Binding a Helix, a Loop and an Exposed Tryptophan on an HNH Endonuclease

The target is an HNH endonuclease from Nitrosomonas, a member of a family of nucleases named for conserved histidine and asparagine residues. The site considered here poses a mixed chemical problem. A tryptophan on a loop offers a broad aromatic surface, and an aspartate sits directly beside it. A nearby helix presents leucine and methionine among arginine, glutamate, lysine and glutamine. A binder must therefore cover nonpolar surface while also answering charges of both signs at close range.

The structures described below, and every gain or loss in binding, are computed predictions and not laboratory measurements.

The target sequence is: MSRNKTKRGWPDTACCEDCGEYFWPVLRRFSKDVFRCHNCDDAQHKRGHCGACRGNNIPIEGHHVEMHRNNADWIVDVCLNCHAELTERQLTWSTQQSSSRELGLKDMQEIGERRRKWRERNKLTYRA

The binder is a minibinder of 64 residues, and its starting sequence is: SDEDFEFLMDAADYNLRRMGLNPDSPEVRRFAARTFERYRAQGKSAVQAFVLMFAEAEKLLRSQ

Predicted structure:
């Protein structure tokens, strides 16, 4: 029996068991037995400030806002959860799309805002 | 709003510095804020206004 059937309809069962953060079902790819977000499942990344969700003292890595092929130089540190969601959105970009900067910044703002609203609704704060 | 502007300035911090613009400079901040608000007044979204402001900054530096 699987708790993660599809991306749609993951309201209350799509949060990290360790920290309560909302996550899109990224962990489903790596473990069937544990619903732990990428930030809590990490042992290797340096900790810092996420430029998308504004979480502090969480694992971060560099995200290419416009994808590397479009602009290798616009990089923002984001947490592992935000990076996973941002890169999933980039998979849907058209090569005919000339607005990669606008789309990239919009995705960062939207994903960051959704995660901040989730924290506010669930009384989560910077959990580091 | 001011929150959107600050979010986007933080996201562009590395690139502004690479262009030779100090995002902590009052002069750079004033230019960026005025230009951003000009596009916002035209009905642009926060992201659109920021992208247009950034493009103006790039053009000014390249014309030097």
């Amino acid at each position: 029996m699987s708790r993660n059937k599809t991306k749609r309809g993951w309201p209350d069962t799509a949060c990290c068991e360790d920290c309560g953060e909302y996550f899109w079902p990224v962990l489903r790819r790596f473990s069937k037995d544990v619903f732990r977000c990428h930030n809590c499942d990490d042992a290797q990344h340096k900790r810092g400030h996420c430029g998308a969700c504004r979480g502090n003292n969480i694992p971060i890595e560099g995200h290419h806002v416009e994808m590397h092929r479009n602009n290798a130089d616009w990089i923002v540190d984001v947490c592992l959860n935000c990076h996973a969601e941002l890169t999933e959105r980039q998979l849907t970009w058209s090569t005919q799309q000339s607005s990669s900067r606008e789309l990239g910044l919009k995705d960062m703002q939207e994903i960051g805002e959704r995660r901040r609203k989730w924290r506010e609704r669930n009384k989560l704060t910077y959990r580091a | 709003s001011d929150e959107d502007f600050e979010f986007l300035m933080d996201a562009a911090d590395y690139n502004l510095r690479r262009m030779g613009l100090n995002p902590d400079s009052p002069e750079v901040r004033r230019f960026a804020a005025r230009t951003f608000e000009r596009y916002r007044a035209q009905g642009k979204s926060a992201v659109q206004a920021f992208v247009l402001m950034f493009a103006e900054a790039e053009k000014l530096l390249r014309s030097q």

In the starting model, two binder helices make the interface. On helix 1, Phe7 lies against target residues Ala52, Arg54, Met108 and Gln109, and Leu8 against Leu105. Ala12 and Asn15 contact Trp74, while the backbone of Ala11 hydrogen-bonds to that same tryptophan. Asp4 hydrogen-bonds to Gln109, and Arg18 forms a salt bridge with Asp73. On helix 3, Val47 and Val51 cover parts of the target helix around Glu102, Gln48 hydrogen-bonds to Glu102, Phe54 touches Trp74 and Arg101, and Glu58 forms a salt bridge with Arg101. This design is the first template. Each mutant is compared with the current template, and replaces it only when predicted to bind better.

The first mutant carries N15G, on helix 1 of the binder. Its predicted affinity falls far below that of the template, which is retained. Asn15 rests against the target's Trp74, and glycine has no side chain with which to do so. The modelling does not settle on a placement for this mutant, so its own contacts cannot be read. The loss of side-chain surface beside the tryptophan is a likely contributor.

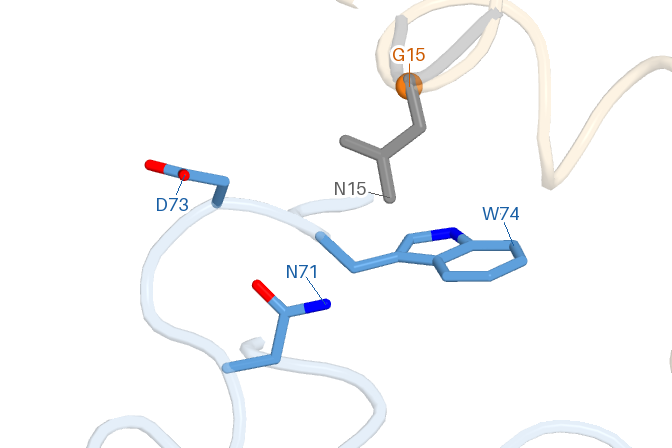
N15G in close-up, with the old side chain in gray, the new residue in orange and target residues Asn71, Asp73 and Trp74 in blue, the mutant being laid onto the template's pose. Each close-up shows one of several predicted models, with close polar atoms joined by dashes; a bond that most other predictions lack is treated as absent in the text.

The second mutant carries Q48D, on helix 3. The affinity of the Q48D mutant for the target is predicted to drop sharply, and the template stands. Gln48 is neutral and hydrogen-bonds to the target's Glu102. Aspartate brings a negative charge towards a residue that is already negative, so repulsion probably contributes. Again the model gives no dependable placement from which new contacts could be described.

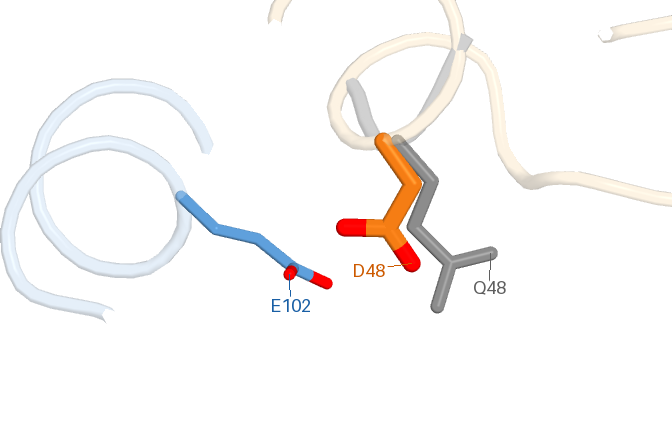
Q48D beside target residue Glu102, with the mutant laid onto the template's pose.

The third mutant returns to position 15 with N15P. Modelling suggests that the binder gains affinity for the target, by a plain margin, and N15P is carried forward in the new template. Pro15 keeps the contact with Trp74 that Asn15 makes. Nearby, the binder's Tyr14 now reaches the target's Asp73 and Ile75, while Phe7 gives up its contact with Arg54. Proline's compact, nonpolar ring may suit the tryptophan better than a polar amide does, although the shift of Tyr14 may matter as well.

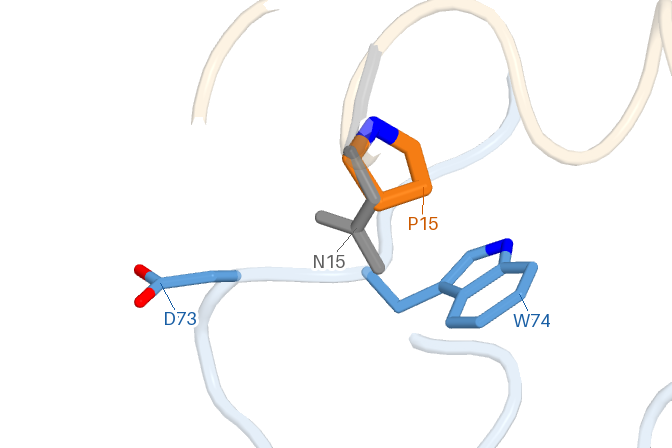
N15P beside target residues Asp73 and Trp74, with the old binder laid onto the new pose.

The next substitution, D4E, lies near the start of helix 1. For D4E, the predicted change in binding has no clear direction: the mutant is about equal to the template, which is kept with Asp4. Glutamate carries the same negative charge on a side chain one carbon longer, and it preserves the hydrogen bond to the target's Gln109. The contact between Tyr14 and Ile75 disappears from the model, with no evident cost. The likeness of the two acids plausibly accounts for the small effect.

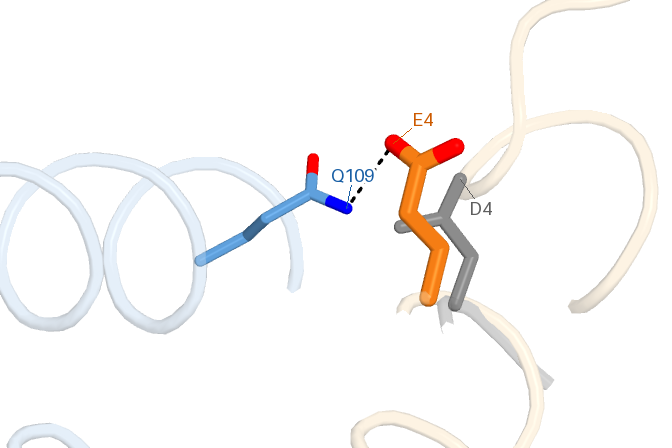
D4E beside target residue Gln109.

In the following mutant, D10W replaces an acid on helix 1 with a large aromatic residue. The calculations indicate that D10W strongly disfavors complex formation, and the template is unchanged. In the template, Asp10 forms a salt bridge with the target's Arg54. Trp10 cannot pair with that charge and instead lies against His49. The new aromatic contact evidently does not compensate in the prediction, and the loss of the charge pair is a reasonable part of the explanation.

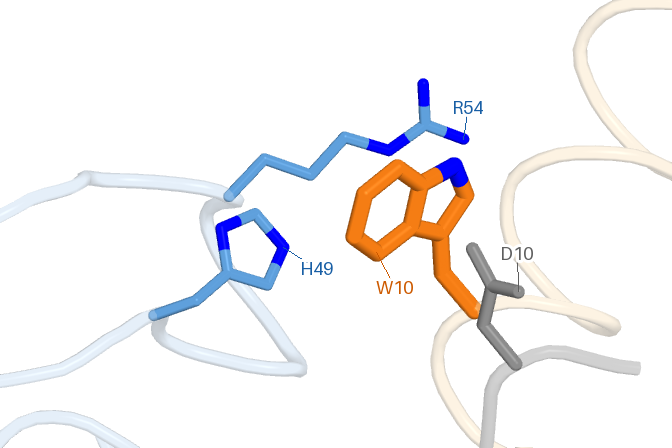
D10W beside target residues His49 and Arg54.

The next mutant combines P15M on helix 1 with F54R and E58V on helix 3. With these three substitutions in the sequence, affinity is expected to be much lower, and none is carried forward. In the template, Pro15 and Phe54 both contact Trp74, Phe54 also touches Arg101, and Glu58 forms a salt bridge with Arg101. The mutant places a positive arginine near Arg101 while removing the negative charge of Glu58, a combination likely to be repulsive. No reliable pose emerges, and the share of each substitution, P15M included, remains unknown.

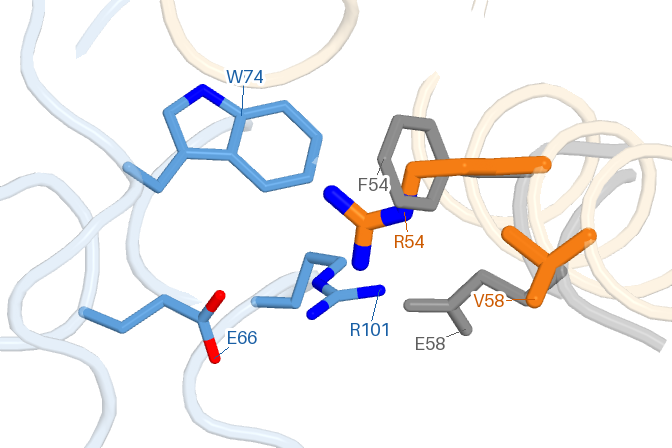
F54R and E58V beside target residues Glu66, Trp74 and Arg101, with the mutant laid onto the template's pose.

A further triple mutant joins D10E on helix 1 to F54A and E58A on helix 3. It is predicted to bind far more weakly than the template, which remains in place. D10E conserves the negative charge opposite Arg54, but F54A removes the aromatic ring that meets Trp74 and Arg101, and E58A removes the acid paired with Arg101. Losing both kinds of contact around Arg101 offers a plausible reason. The model does not define the altered interface, and the three effects cannot be separated.

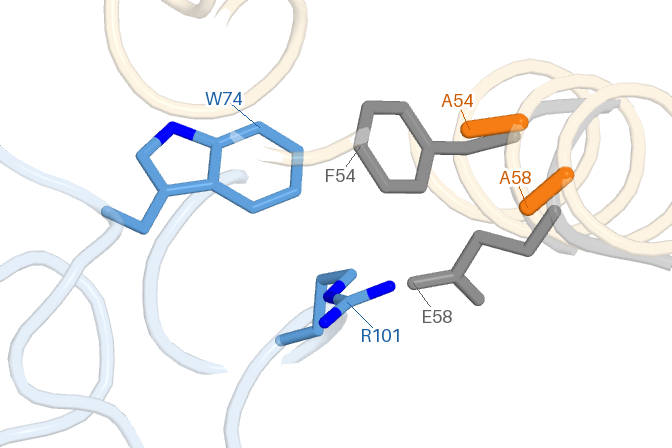
F54A and E58A beside target residues Trp74 and Arg101, with the mutant laid onto the template's pose.

The next mutant carries F50N alone, on helix 3. The affinity of the F50N mutant is predicted to decrease by a large amount, and Phe50 stays in the template. Phe50 makes only glancing contact with the target's Trp74 and Leu105. Exchanging its nonpolar ring for a polar amide should suit that neighborhood less well, but such light contacts do not explain the size of the loss. The mutant has no trustworthy pose that might clarify the matter.

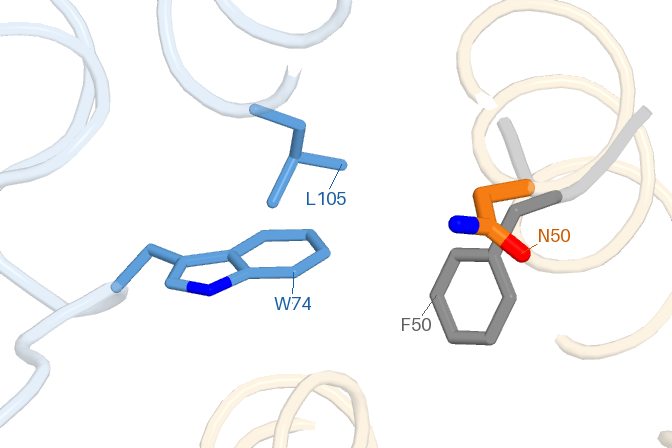
F50N beside target residues Trp74 and Leu105, with the mutant laid onto the template's pose.

The mutant that follows carries E58Y, a single substitution on helix 3. Modelling suggests that the binder loses much of its affinity for the target, and the template keeps Glu58. This residue forms a salt bridge with the target's Arg101. Tyrosine offers an aromatic ring and a hydroxyl group but no negative charge, so the missing charge pair is the simplest inference. The placement of the mutant is too uncertain to show what Tyr58 would touch instead.

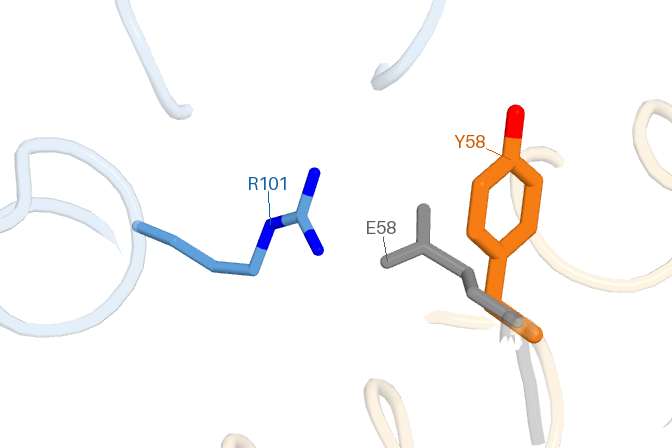
E58Y beside target residue Arg101, with the mutant laid onto the template's pose.

F54I, also on helix 3, replaces an aromatic residue with a branched aliphatic one. The predicted direction for binding is downward, by a plain rather than a large step, and the template does not change. Phe54 spans the target's Trp74 and Arg101. Ile54 loses the tryptophan and keeps only a slight contact with the arginine. Both side chains are nonpolar, so the result seems to reflect the smaller reach of isoleucine and the absence of a flat ring.

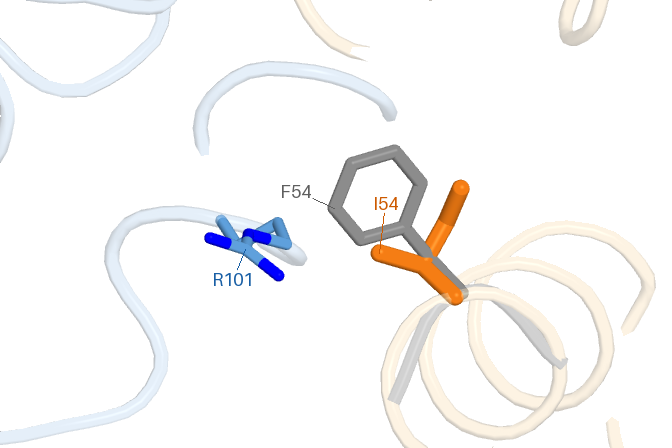
F54I beside target residue Arg101, with the old binder laid onto the new pose.

The next triple mutant holds A11F and R18E on helix 1 and F50W on helix 3. The calculations indicate that this combination strongly disfavors complex formation, and it is set aside. In the template, the backbone of Ala11 hydrogen-bonds to Trp74, Arg18 pairs with the target's Asp73, and Phe50 lightly meets Trp74 and Leu105. R18E puts a negative charge opposite a negative aspartate, which probably hurts. The contributions of A11F and F50W cannot be isolated, and the model offers no settled interface for the mutant.

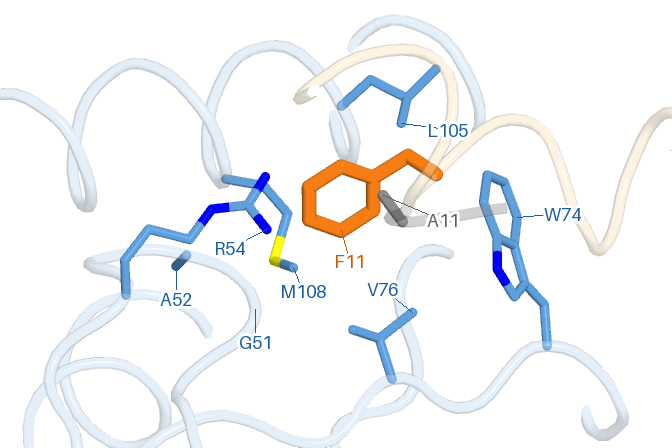
A11F beside target residues Gly51, Ala52, Arg54, Trp74, Val76, Leu105 and Met108.

Another mutant combines Y14R and P15G on helix 1 with F54Y on helix 3. Once these are in the sequence, affinity is expected to be much lower, and the template persists. Tyr14 lies against the target's Asp73 and Ile75, Pro15 against Trp74, and Phe54 against Trp74 and Arg101. Glycine at position 15 again leaves the tryptophan without a side-chain partner there, which may account for part of the loss. Neither Y14R nor F54Y can be judged from this mutant, whose pose is unresolved.

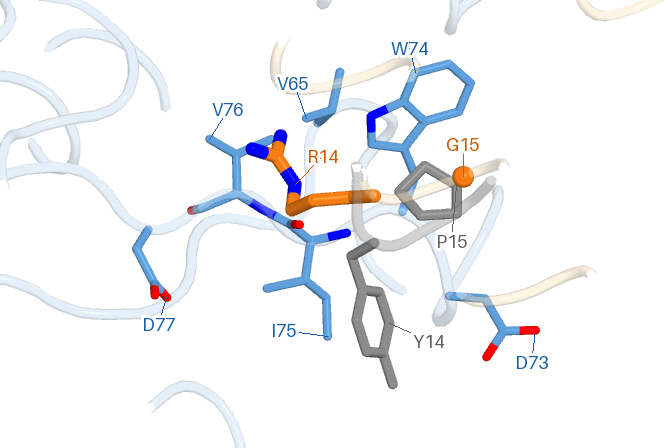
Y14R and P15G beside target residues Val65, Asp73, Trp74, Ile75, Val76 and Asp77, with the mutant laid onto the template's pose.

The next set is F7H and D10E on helix 1 with Q48Y on helix 3. This mutant is predicted to be much weaker than the template, so no substitution is retained. Phe7 covers the target's Ala52, Met108 and Gln109, Asp10 pairs with Arg54, and Gln48 hydrogen-bonds to Glu102. Histidine is smaller and more polar than phenylalanine, so it probably serves the nonpolar part of this surface less well. The substitutions arrive together, however, and without a dependable pose their separate costs stay hidden.

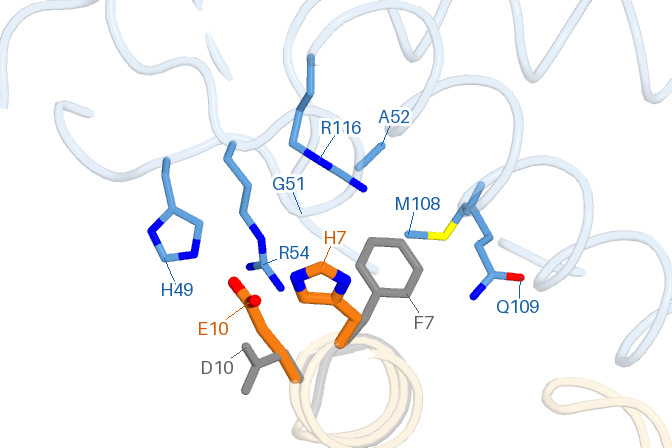
F7H and D10E beside target residues His49, Gly51, Ala52, Arg54, Met108, Gln109 and Arg116, with the mutant laid onto the template's pose.

A12S on helix 1 is next combined with V47P and F54V on helix 3. The affinity of this triple mutant is predicted to decrease greatly, and the template continues. Ala12 contacts Trp74, Val47 contacts the target's Glu102 and Leu105, and Phe54 reaches Trp74 and Arg101. Valine at position 54 lacks the aromatic ring, a likely weakness in view of F54I. Nothing in the unsettled model distinguishes this effect from those of A12S and V47P.

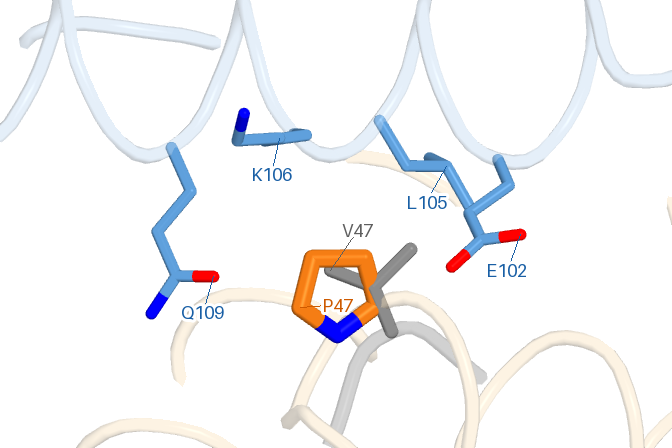
V47P beside target residues Glu102, Leu105, Lys106 and Gln109.

The following mutant brings together L8F on helix 1 and F54Y and A55D on helix 3. Modelling suggests that the binder gains affinity for the target, by a plain margin, and all three substitutions enter the new template. Phe8 keeps the contact with Leu105 and adds Gln109. Tyr54 retains both Trp74 and Arg101. Asp55 forms a salt bridge with Arg101, where Ala55 had no lasting contact. Meanwhile, Tyr14 loses Ile75 and Gln48 loses its hydrogen bond to Glu102. The added charge pair is a plausible source of the gain, but the credit cannot be divided among the three.

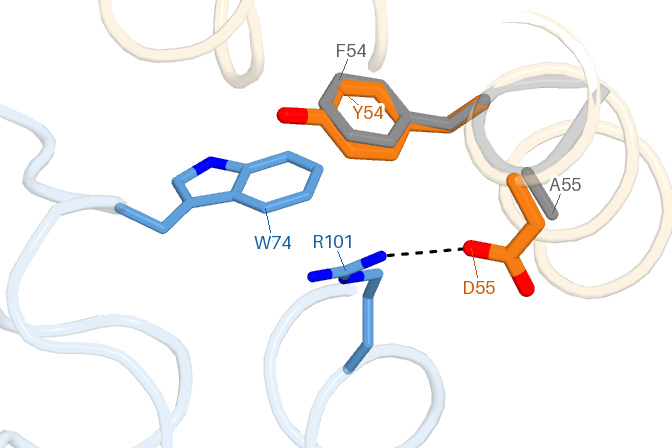
F54Y and A55D beside target residues Trp74 and Arg101.

Y54L then tests position 54 alone in this template. The predicted direction is downward, again by a plain step, and Tyr54 is kept. Tyr54 lies against the target's Trp74 and Arg101, whereas Leu54 only grazes the two. Leucine is nonpolar but has no ring, so the outcome is consistent with a preference for an aromatic side chain here.

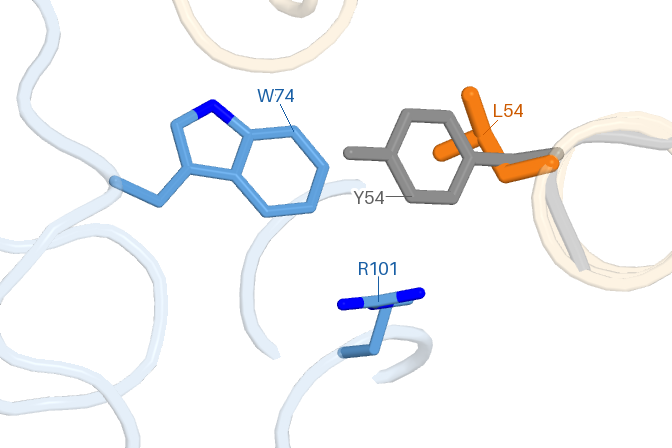
Y54L beside target residues Trp74 and Arg101, with the old binder laid onto the new pose.

The last mutant carries F8R and A11N on helix 1 and V47S on helix 3. The calculations indicate that the combination strongly disfavors complex formation, and the template is left as it is. Phe8 covers the target's Leu105 and Gln109, the backbone of Ala11 hydrogen-bonds to Trp74, and Val47 lies against Glu102, Leu105 and Lys106. F8R and V47S both put polar groups where nonpolar ones meet Leu105, a probable disadvantage. The individual effects, including that of A11N, are not resolved, and neither is the pose.

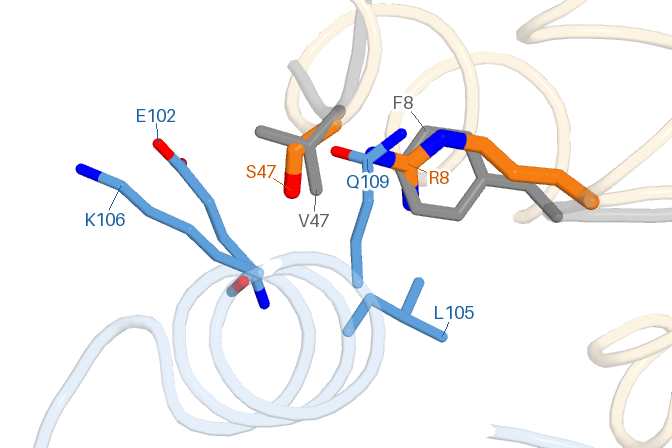
F8R and V47S beside target residues Glu102, Leu105, Lys106 and Gln109, with the mutant laid onto the template's pose.

The best design overall is therefore the mutant carrying N15P, L8F, F54Y and A55D. It is predicted to bind far better than the starting design, with a confidently modelled interface.

The final binder sequence is: SDEDFEFFMDAADYPLRRMGLNPDSPEVRRFAARTFERYRAQGKSAVQAFVLMYDEAEKLLRSQ

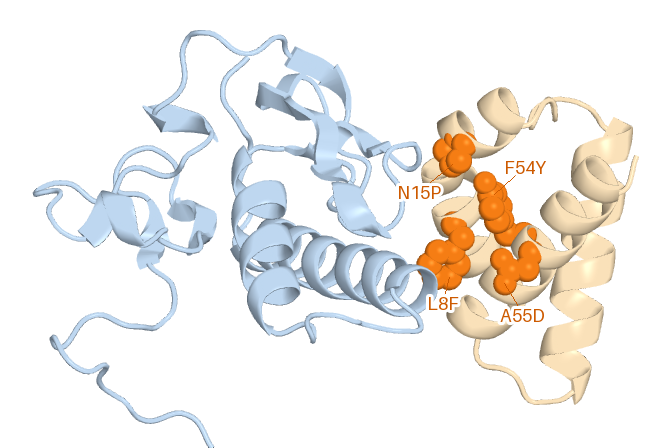
The whole final complex, with the target in pale blue, the binder in pale orange and the side chains that differ from the start shown as orange spheres.

Taken together, the predictions favor a binder that treats the target's Trp74 and Arg101 as neighboring but different demands. At position 54, an aromatic side chain serves both. Isoleucine and leucine each cost affinity when tested alone, and tyrosine is accepted in the final design, though no mutant compares it directly with phenylalanine. At position 15, proline is favored over asparagine beside Trp74, and glycine is best avoided.

Arg101 also calls for negative charge. Glu58 supplies it, and replacing that residue with tyrosine alone is strongly unfavorable. Asp55 adds a second acid, although its benefit is not separated from those of L8F and F54Y. On helix 1, Arg18 answers the target's Asp73, and keeping its positive charge is sensible, with the caution that R18E appears only in a combination. An acid at position 10 can pair with Arg54, and tryptophan there is strongly disfavored. At position 4, either acid serves.

Towards Leu105 and Met108, the models place nonpolar side chains at positions 7, 8, 47 and 51. Polar replacements at the first three occur only in losing combinations, so the case for avoiding them is suggestive, and position 51 is untested. Phe50 should stay despite its light contact with the target, since asparagine alone is very costly. Finally, a negative charge at position 48, near Glu102, is to be avoided, even though the hydrogen bond made there by Gln48 is absent from the best model.